# Side-chain swaps in a minibinder against a YhcG N-terminal domain-containing protein

The target is a YhcG N-terminal domain-containing protein from Comamonadaceae.

Target sequence: MEPTNRAPQPSASSTSGAGAGTPPAGLPNPLLAEVRQLIDAARQRVASAVNAELTQLYWHIGRRISAELLQGQRGTYGQQVAELARQLTADFGKGWSEQQLRHCLRLVDTFPDEQILSTVRREWSWSHLKALIYIEDPLKRDFYLAICRVERWGVRQLQERINPLLVERTAISKKPEAIQTLNAFRP

Starting binder sequence: QSDLEHFKENGPLFSLFNDFLLLVEEDESGASPEELLERFLDENGFSDDERKVMYRMLRFFYGDELQ

Here is the predicted structure of the unmutated complex.
């Protein structure tokens, strides 16, 4: 069990198995681990609830943008998204960049059915979804969704598995076996 | 106002906080999460009100480490 759900902190040193030795502090090891687990579970519930609301908002924004701008007006579509982002930024502050609005449009393209979105928004942060919605092959996307759920990957791990060459260039990858697995799946 | 409700009202800033968490994961300098957040906020031009929201998120997720 992952004792800390602080994204993106993947501290394995907080596992109770590795810490079964003689703790030097006054608190019993099982008590400290249980309290940490309760705190992490509460943090995860809050993050999930916020992510569900955020994803729903972005989906509706993407639907409205698509509905207003889809009328075959090629050539002006990108300019209209950029202008909307500028106006939203002026009114509401950070978080309304042109790139963010493009992610909203991609979200709707990937999950056009609101019922499917309802399931996805409860399970994944917006940052996870941003990585997944640009995978063009639906079977590959479903594969990463399934593995990410089982393995409880953070966003960074997901990004590394999707594009290991980018991570390898930055020397950030610390899991060689994971890279080998992803390379085996790449066409 | 509960943290859950506050974060929901500030969803776009919560999304940016998630981006900050990625920077924490990538950091190799040994800087504290608070030091990293200050840099993130300074580099991206956050308003005073936005900074208060981001610090509340930091305290919620890292509160047991800010002593």
């Amino acid at each position: 069990m992952e004792p800390t759900n602080r994204a993106p902190q993947p501290s394995a040193s907080s596992t109770s198995g590795a810490g079964a030795g003689t703790p030097p502090a006054g608190l019993p090891n099982p008590l400290l681990a249980e309290v940490r687990q309760l705190i992490d579970a509460a943090r995860q519930r809050v993050a999930s609830a916020v992510n569900a609301e955020l994803t729903q908002l972005y989906w509706h924004i993407g639907r409205r943008i698509s509905a207003e701008l889809l009328q075959g007006q090629r050539g002006t579509y990108g300019q209209q998204v950029a202008e909307l982002a500028r106006q939203l930024t002026a009114d509401f502050g950070k978080g309304w960049s042109e790139q963010q609005l493009r992610h909203c449009l991609r979200l709707v393209d990937t999950f056009p059915d609101e019922q499917i979105l309802s399931t996805v928004r409860r399970e994944w942060s917006w940052s996870h979804l941003k990585a997944l919605i640009y995978i063009e092959d639906p079977l590959k996307r479903d594969f990463y969704l399934a593995i990410c759920r089982v393995e409880r990957w953070g966003v960074r791990q997901l990004q590394e598995r999707i594009n290991p060459l980018l991570v390898e260039r930055t020397a950030i990858s610390k899991k060689p076996e994971a890279i080998q697995t992803l390379n085996a799946f790449r066409p | 106002q509960s943290d859950l409700e506050h974060f929901k009202e500030n969803g776009p800033l919560f999304s940016l906080f998630n981006d900050f968490l990625l920077l924490v994961e990538e950091d190799e300098s040994g800087a504290s999460p608070e030091e990293l957040l200050e840099r993130f906020l300074d580099e991206n031009g956050f308003s005073d009100d936005e900074r208060k929201v981001m610090y509340r998120m930091l305290r919620f997720f890292y509160g047991d480490e800010l002593q």

All structures and binding outcomes described here are computed predictions, not measurements.

## 1. Asparagine 44 to tyrosine

Binder Asn44, in helix 3, hydrogen-bonds through its backbone to target Lys94. Due to the swap, the predicted interaction is undermined relative to the starting design, which remains the reference. No reliable binding pose emerges, and a backbone contact does not explain why the side chain matters.

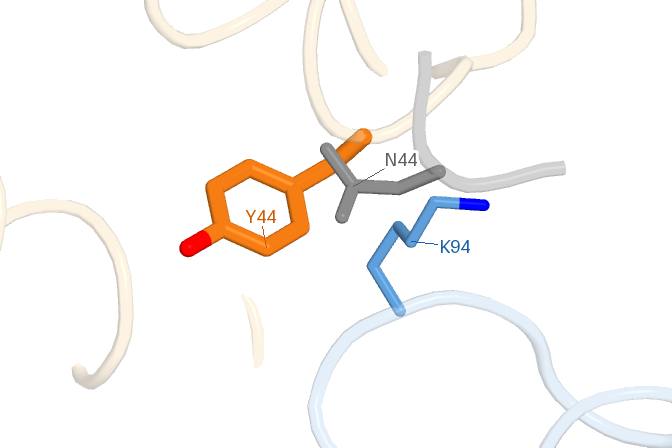
Asparagine 44 to tyrosine beside target Lys94, with the old side chain gray, the new one orange and target residues blue. Here and below, any dashes link polar atoms that lie close in one sampled model; some don't hold up in repeat predictions, and the text doesn't count them.

## 2. Phenylalanine 61 to isoleucine

Binder Phe61, in helix 4, rests against target Arg43 and Ala47. In a word, the predicted result is worse. The variant cannot be placed with confidence, perhaps because the smaller, branched isoleucine covers this surface less well than a flat ring.

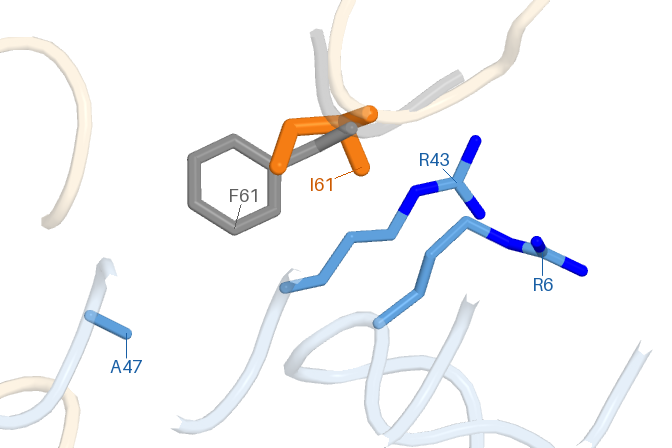
Phenylalanine 61 to isoleucine, overlaid on the reference pose, with target Arg43 and Ala47.

## 3. Leucine 4 to tyrosine

Binder Leu4, in helix 1, touches target Val46. Carrying tyrosine here, the design is predicted to bind more weakly than the reference. Its position on the target is uncertain; the rigid ring may be too bulky for the site.

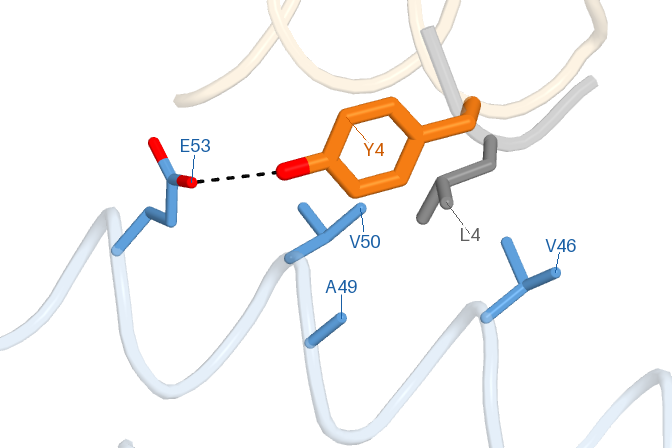
Leucine 4 to tyrosine, with target Val46, Ala49, Val50 and Glu53.

## 4. Aspartate 19 to threonine and glutamate 25 to histidine

In binder helix 2, Asp19 forms a salt bridge with target Lys130, and Glu25 lies against target Arg156. Per the model, the pair of swaps probably impairs recognition of the target. No dependable pose results. Removing negative charge opposite basic residues is a plausible cause, though neither swap can be blamed individually.

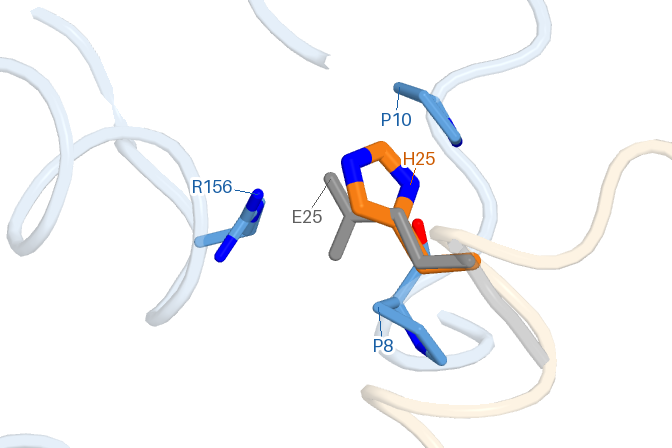
Glutamate 25 to histidine, overlaid on the reference pose, with target Pro8, Pro10 and Arg156.

## 5. Asparagine 18 to glutamine

Binder Asn18, in helix 2, only grazes target Asn51, Ser125 and Ser127. Grafting glutamine onto the reference greatly improves its predicted grip, and this variant becomes the reference. Gln18 hydrogen-bonds to target Asn51, and the binder repositions. The extra methylene probably brings the amide within bonding reach.

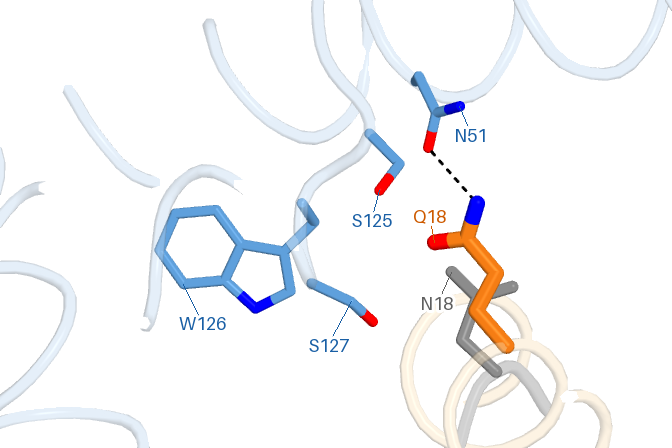
Asparagine 18 to glutamine, with target Asn51, Ser125, Trp126 and Ser127.

## 6. Phenylalanine 7 to tyrosine and phenylalanine 61 to aspartate

Binder Phe7, in helix 1, covers target Val46 and Val50, while binder Phe61 contacts target Arg43 and Ala47 and makes a backbone hydrogen bond to that arginine. Due to these swaps, the predicted interaction is severely undermined. The model finds no trustworthy arrangement. Both swaps add polarity at nonpolar contacts, and either could be responsible.

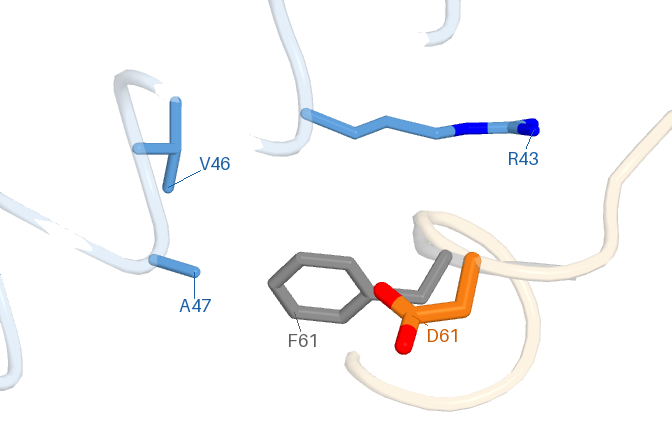
Phenylalanine 61 to aspartate, overlaid on the reference pose, with target Arg43, Val46 and Ala47.

## 7. Glycine 11 to alanine

Binder Gly11, in helix 2, scarcely reaches target Leu54 and Tyr58. The one-word summary of the prediction is better, and the swap joins the reference. Ala11 now meets target Leu54. As the binder resettles, its Pro12 reaches target Leu57 and its Gln18 hydrogen-bonds to target Ser127. The methyl group likely fills a small gap and may steady the helix.

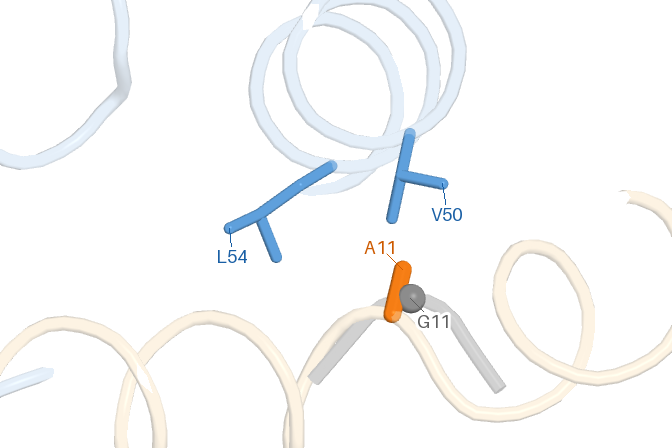
Glycine 11 to alanine, with target Val50 and Leu54.

## 8. Serine 15 to alanine

Binder Ser15, in helix 2, touches target Leu54 and hydrogen-bonds to target Gln100. Carrying alanine, the design is expected to bind about as well as the reference, which stays unchanged. Ala15 keeps the leucine contact but gives up the hydrogen bond, suggesting that this bond brings little net benefit.

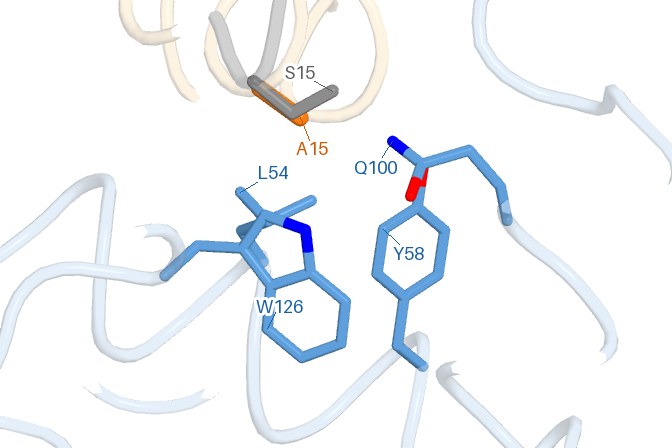
Serine 15 to alanine, with target Leu54, Tyr58, Gln100 and Trp126.

## 9. Lysine 8 to glycine

Binder Lys8, in helix 1, lies along target Ala49 and Glu53. Per the model, the swap probably impairs recognition severely. No convincing complex is predicted. Glycine leaves no side chain to make these contacts and may also destabilize the helix.

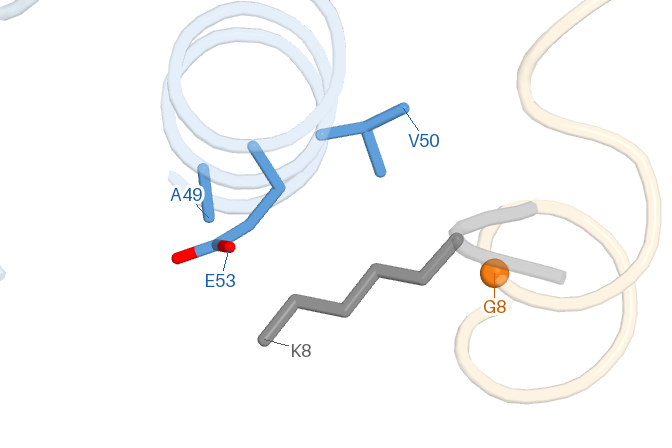
Lysine 8 to glycine, with target Ala49, Val50 and Glu53.

## 10. Glutamate 50 to tyrosine

Binder Glu50, in helix 4, sits against target Lys94, forming a salt bridge with its side chain and a hydrogen bond to its backbone. Grafting tyrosine onto the reference greatly loosens its predicted grip. The pose is unresolved, but a bulky, neutral ring presumably cannot replace the carboxylate in both roles.

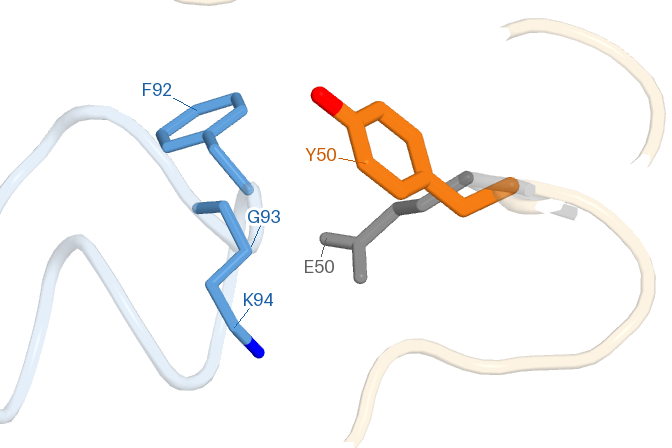
Glutamate 50 to tyrosine, overlaid on the reference pose, with target Phe92, Gly93 and Lys94.

## 11. Serine 15 to alanine and leucine 21 to alanine

In binder helix 2, Ser15 contacts target Leu54 and Gln100, and Leu21 leans on target Leu182. Due to the two swaps, the predicted interaction is reinforced, and both enter the reference.

Ala15 fits against target Leu54 and Trp126. Binder Ala21, Phe14 and Phe17 all gain contact with target Phe185, and binder Gln18 hydrogen-bonds to target Ser125. Trimming the leucine may make room for the target's ring. Since Ala15 alone is neutral in step 8, the gain appears to need Ala21, by itself or in combination.

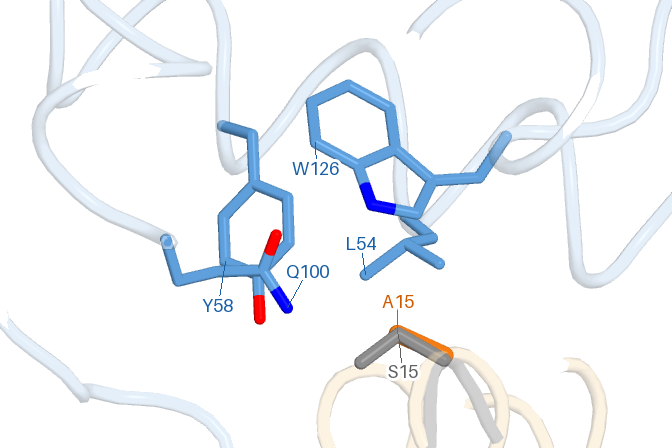
Serine 15 to alanine, with target Leu54, Tyr58, Gln100 and Trp126.

## 12. Lysine 8 to leucine

Binder Lys8 still contacts target Ala49 and Glu53. Summed up in a word, predicted binding is worse. Leu8 touches target Val50 and Glu53, but the binder moves, and its Phe7, Pro12 and Phe14 lose target Val50, Leu57 and Phe185, respectively. Taken with step 9, this suggests that a long, positive side chain suits the neighboring target glutamate.

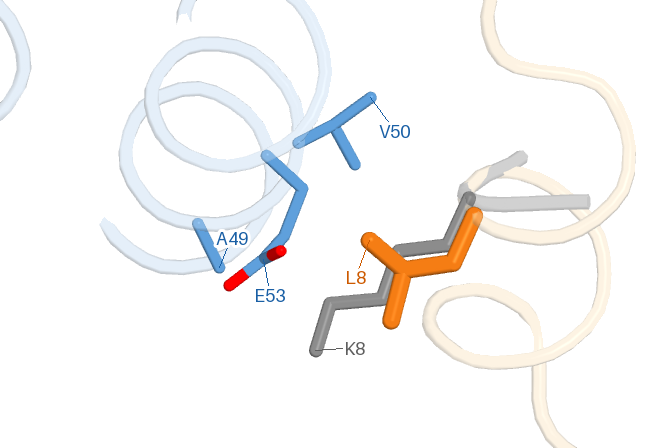
Lysine 8 to leucine, with target Ala49, Val50 and Glu53.

## 13. Leucine 4 to tyrosine and phenylalanine 7 to proline

Binder Leu4 and Phe7 both touch target Val46, and Phe7 also reaches target Val50. Carrying both swaps, the design is predicted to be a far weaker binder than the reference. It has no well-defined placement. Tyr4 is already unfavorable alone, and proline probably adds to the damage by removing a ring and distorting helix 1.

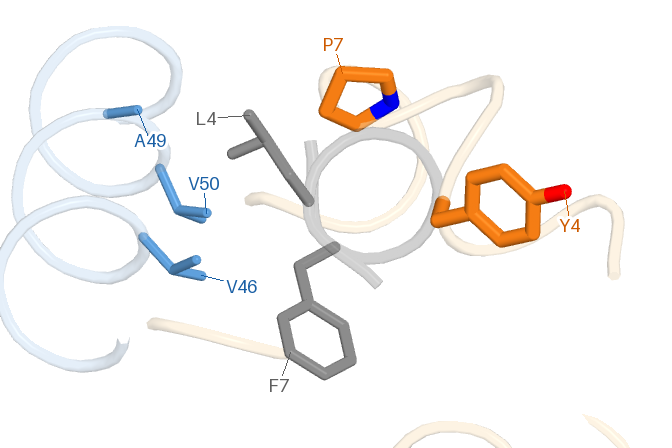
Leucine 4 to tyrosine and phenylalanine 7 to proline, overlaid on the reference pose, with target Val46, Ala49 and Val50.

## 14. Leucine 4 to glutamate and glutamine 18 to glutamate

Binder Leu4 contacts target Val46, while binder Gln18 hydrogen-bonds to target Asn51 and Ser125 and touches target Phe185. Per the model, these swaps probably leave recognition about intact, and the reference is retained.

In a shifted pose, Glu4 meets target Val46 and Ala49, and Glu18 hydrogen-bonds to target Asn51 and Ser127. Binder Phe14, Phe17 and Ala21 lose target Phe185. New polar bonds may offset the lost packing, but the two swaps' effects cannot be separated.

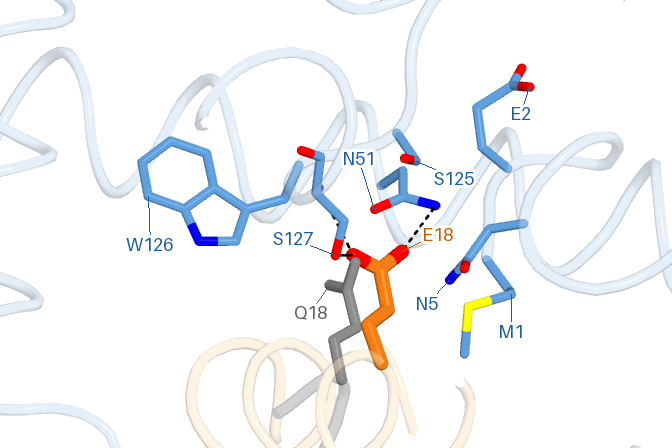
Glutamine 18 to glutamate, with target residues including Asn51, Ser125, Trp126 and Ser127.

## 15. Alanine 15 to isoleucine

Binder Ala15 nestles against target Leu54 and Trp126. Grafted onto the reference, isoleucine sharply loosens the modelled grip. Ile15 keeps both contacts and adds target Tyr58, but the binder is displaced. Its Phe14 trades target Phe185 for Asn51, and its Pro12 and Leu16 lose target Leu57 and Gly95, respectively. The site seems to accommodate only small residues such as serine or alanine.

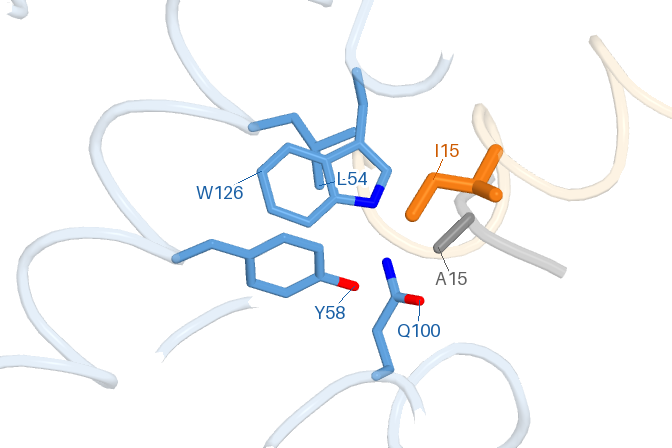
Alanine 15 to isoleucine, with target Leu54, Tyr58, Gln100 and Trp126.

## 16. Glutamine 18 to phenylalanine

Binder Gln18 links target Asn51 and Ser125 through hydrogen bonds and contacts target Phe185. Due to the swap, the computed interaction is badly undermined. Phe18 lies against target Ser125 and Leu182. Binder Phe14, Ala21 and Phe61 also gain that leucine, but binder Phe14 and Phe17 lose target Phe185, and binder Pro12 loses target Leu57. The added packing apparently cannot replace the amide's hydrogen bonds.

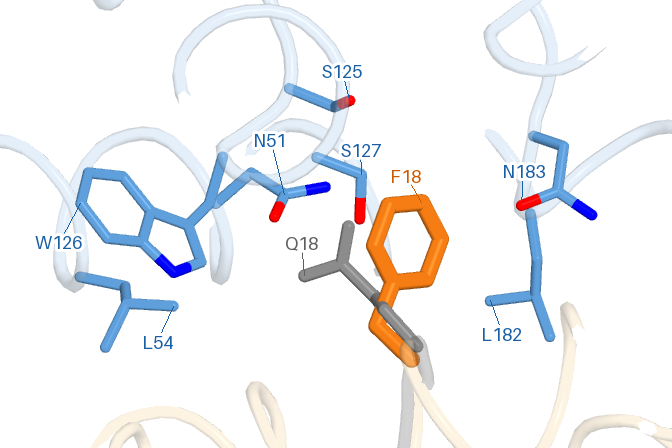
Glutamine 18 to phenylalanine, with target residues including Asn51, Ser125, Ser127 and Leu182.

## Final design and target preferences

The best design is the reference from step 11, predicted to bind far better than the start. It carries glycine 11 to alanine, serine 15 to alanine, asparagine 18 to glutamine and leucine 21 to alanine.

Final binder sequence: QSDLEHFKENAPLFALFQDFALLVEEDESGASPEELLERFLDENGFSDDERKVMYRMLRFFYGDELQ

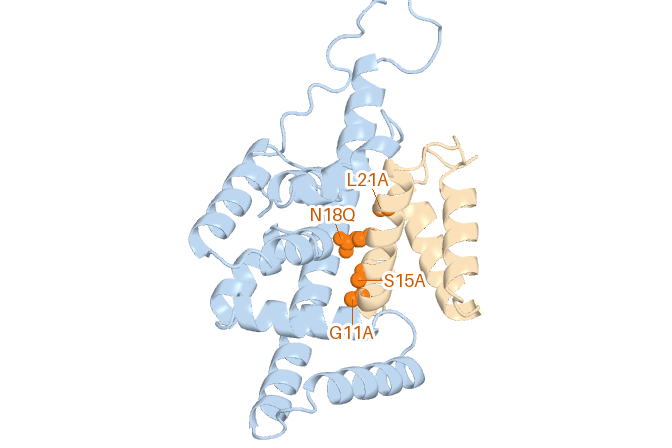
The final complex, with the target pale blue, the binder pale orange and side chains that differ from the start as orange spheres.

The predictions favor an interface centered on binder helix 2. Alanines at positions 11, 15 and 21 appear to let it sit close to target Leu54, Trp126 and Phe185, and position 18 does best with a polar side chain long enough to hydrogen-bond to target Asn51.

Around this center, they favor keeping the binder's nonpolar Leu4, Phe7 and Phe61 against the target helix bearing Arg43, Val46 and Val50, and binder Lys8 beside target Glu53. Binder Asn44 and Glu50 are best retained at target Lys94. The binder's acidic Asp19, which pairs with target Lys130, and Glu25 also seem worth keeping, though they are tested only together.

The predictions disfavor bulk at binder position 15, aromatic rings at 4, 18, 44 and 50, loss of the ring at 61 or the lysine at 8, and helix-breaking residues in helix 1.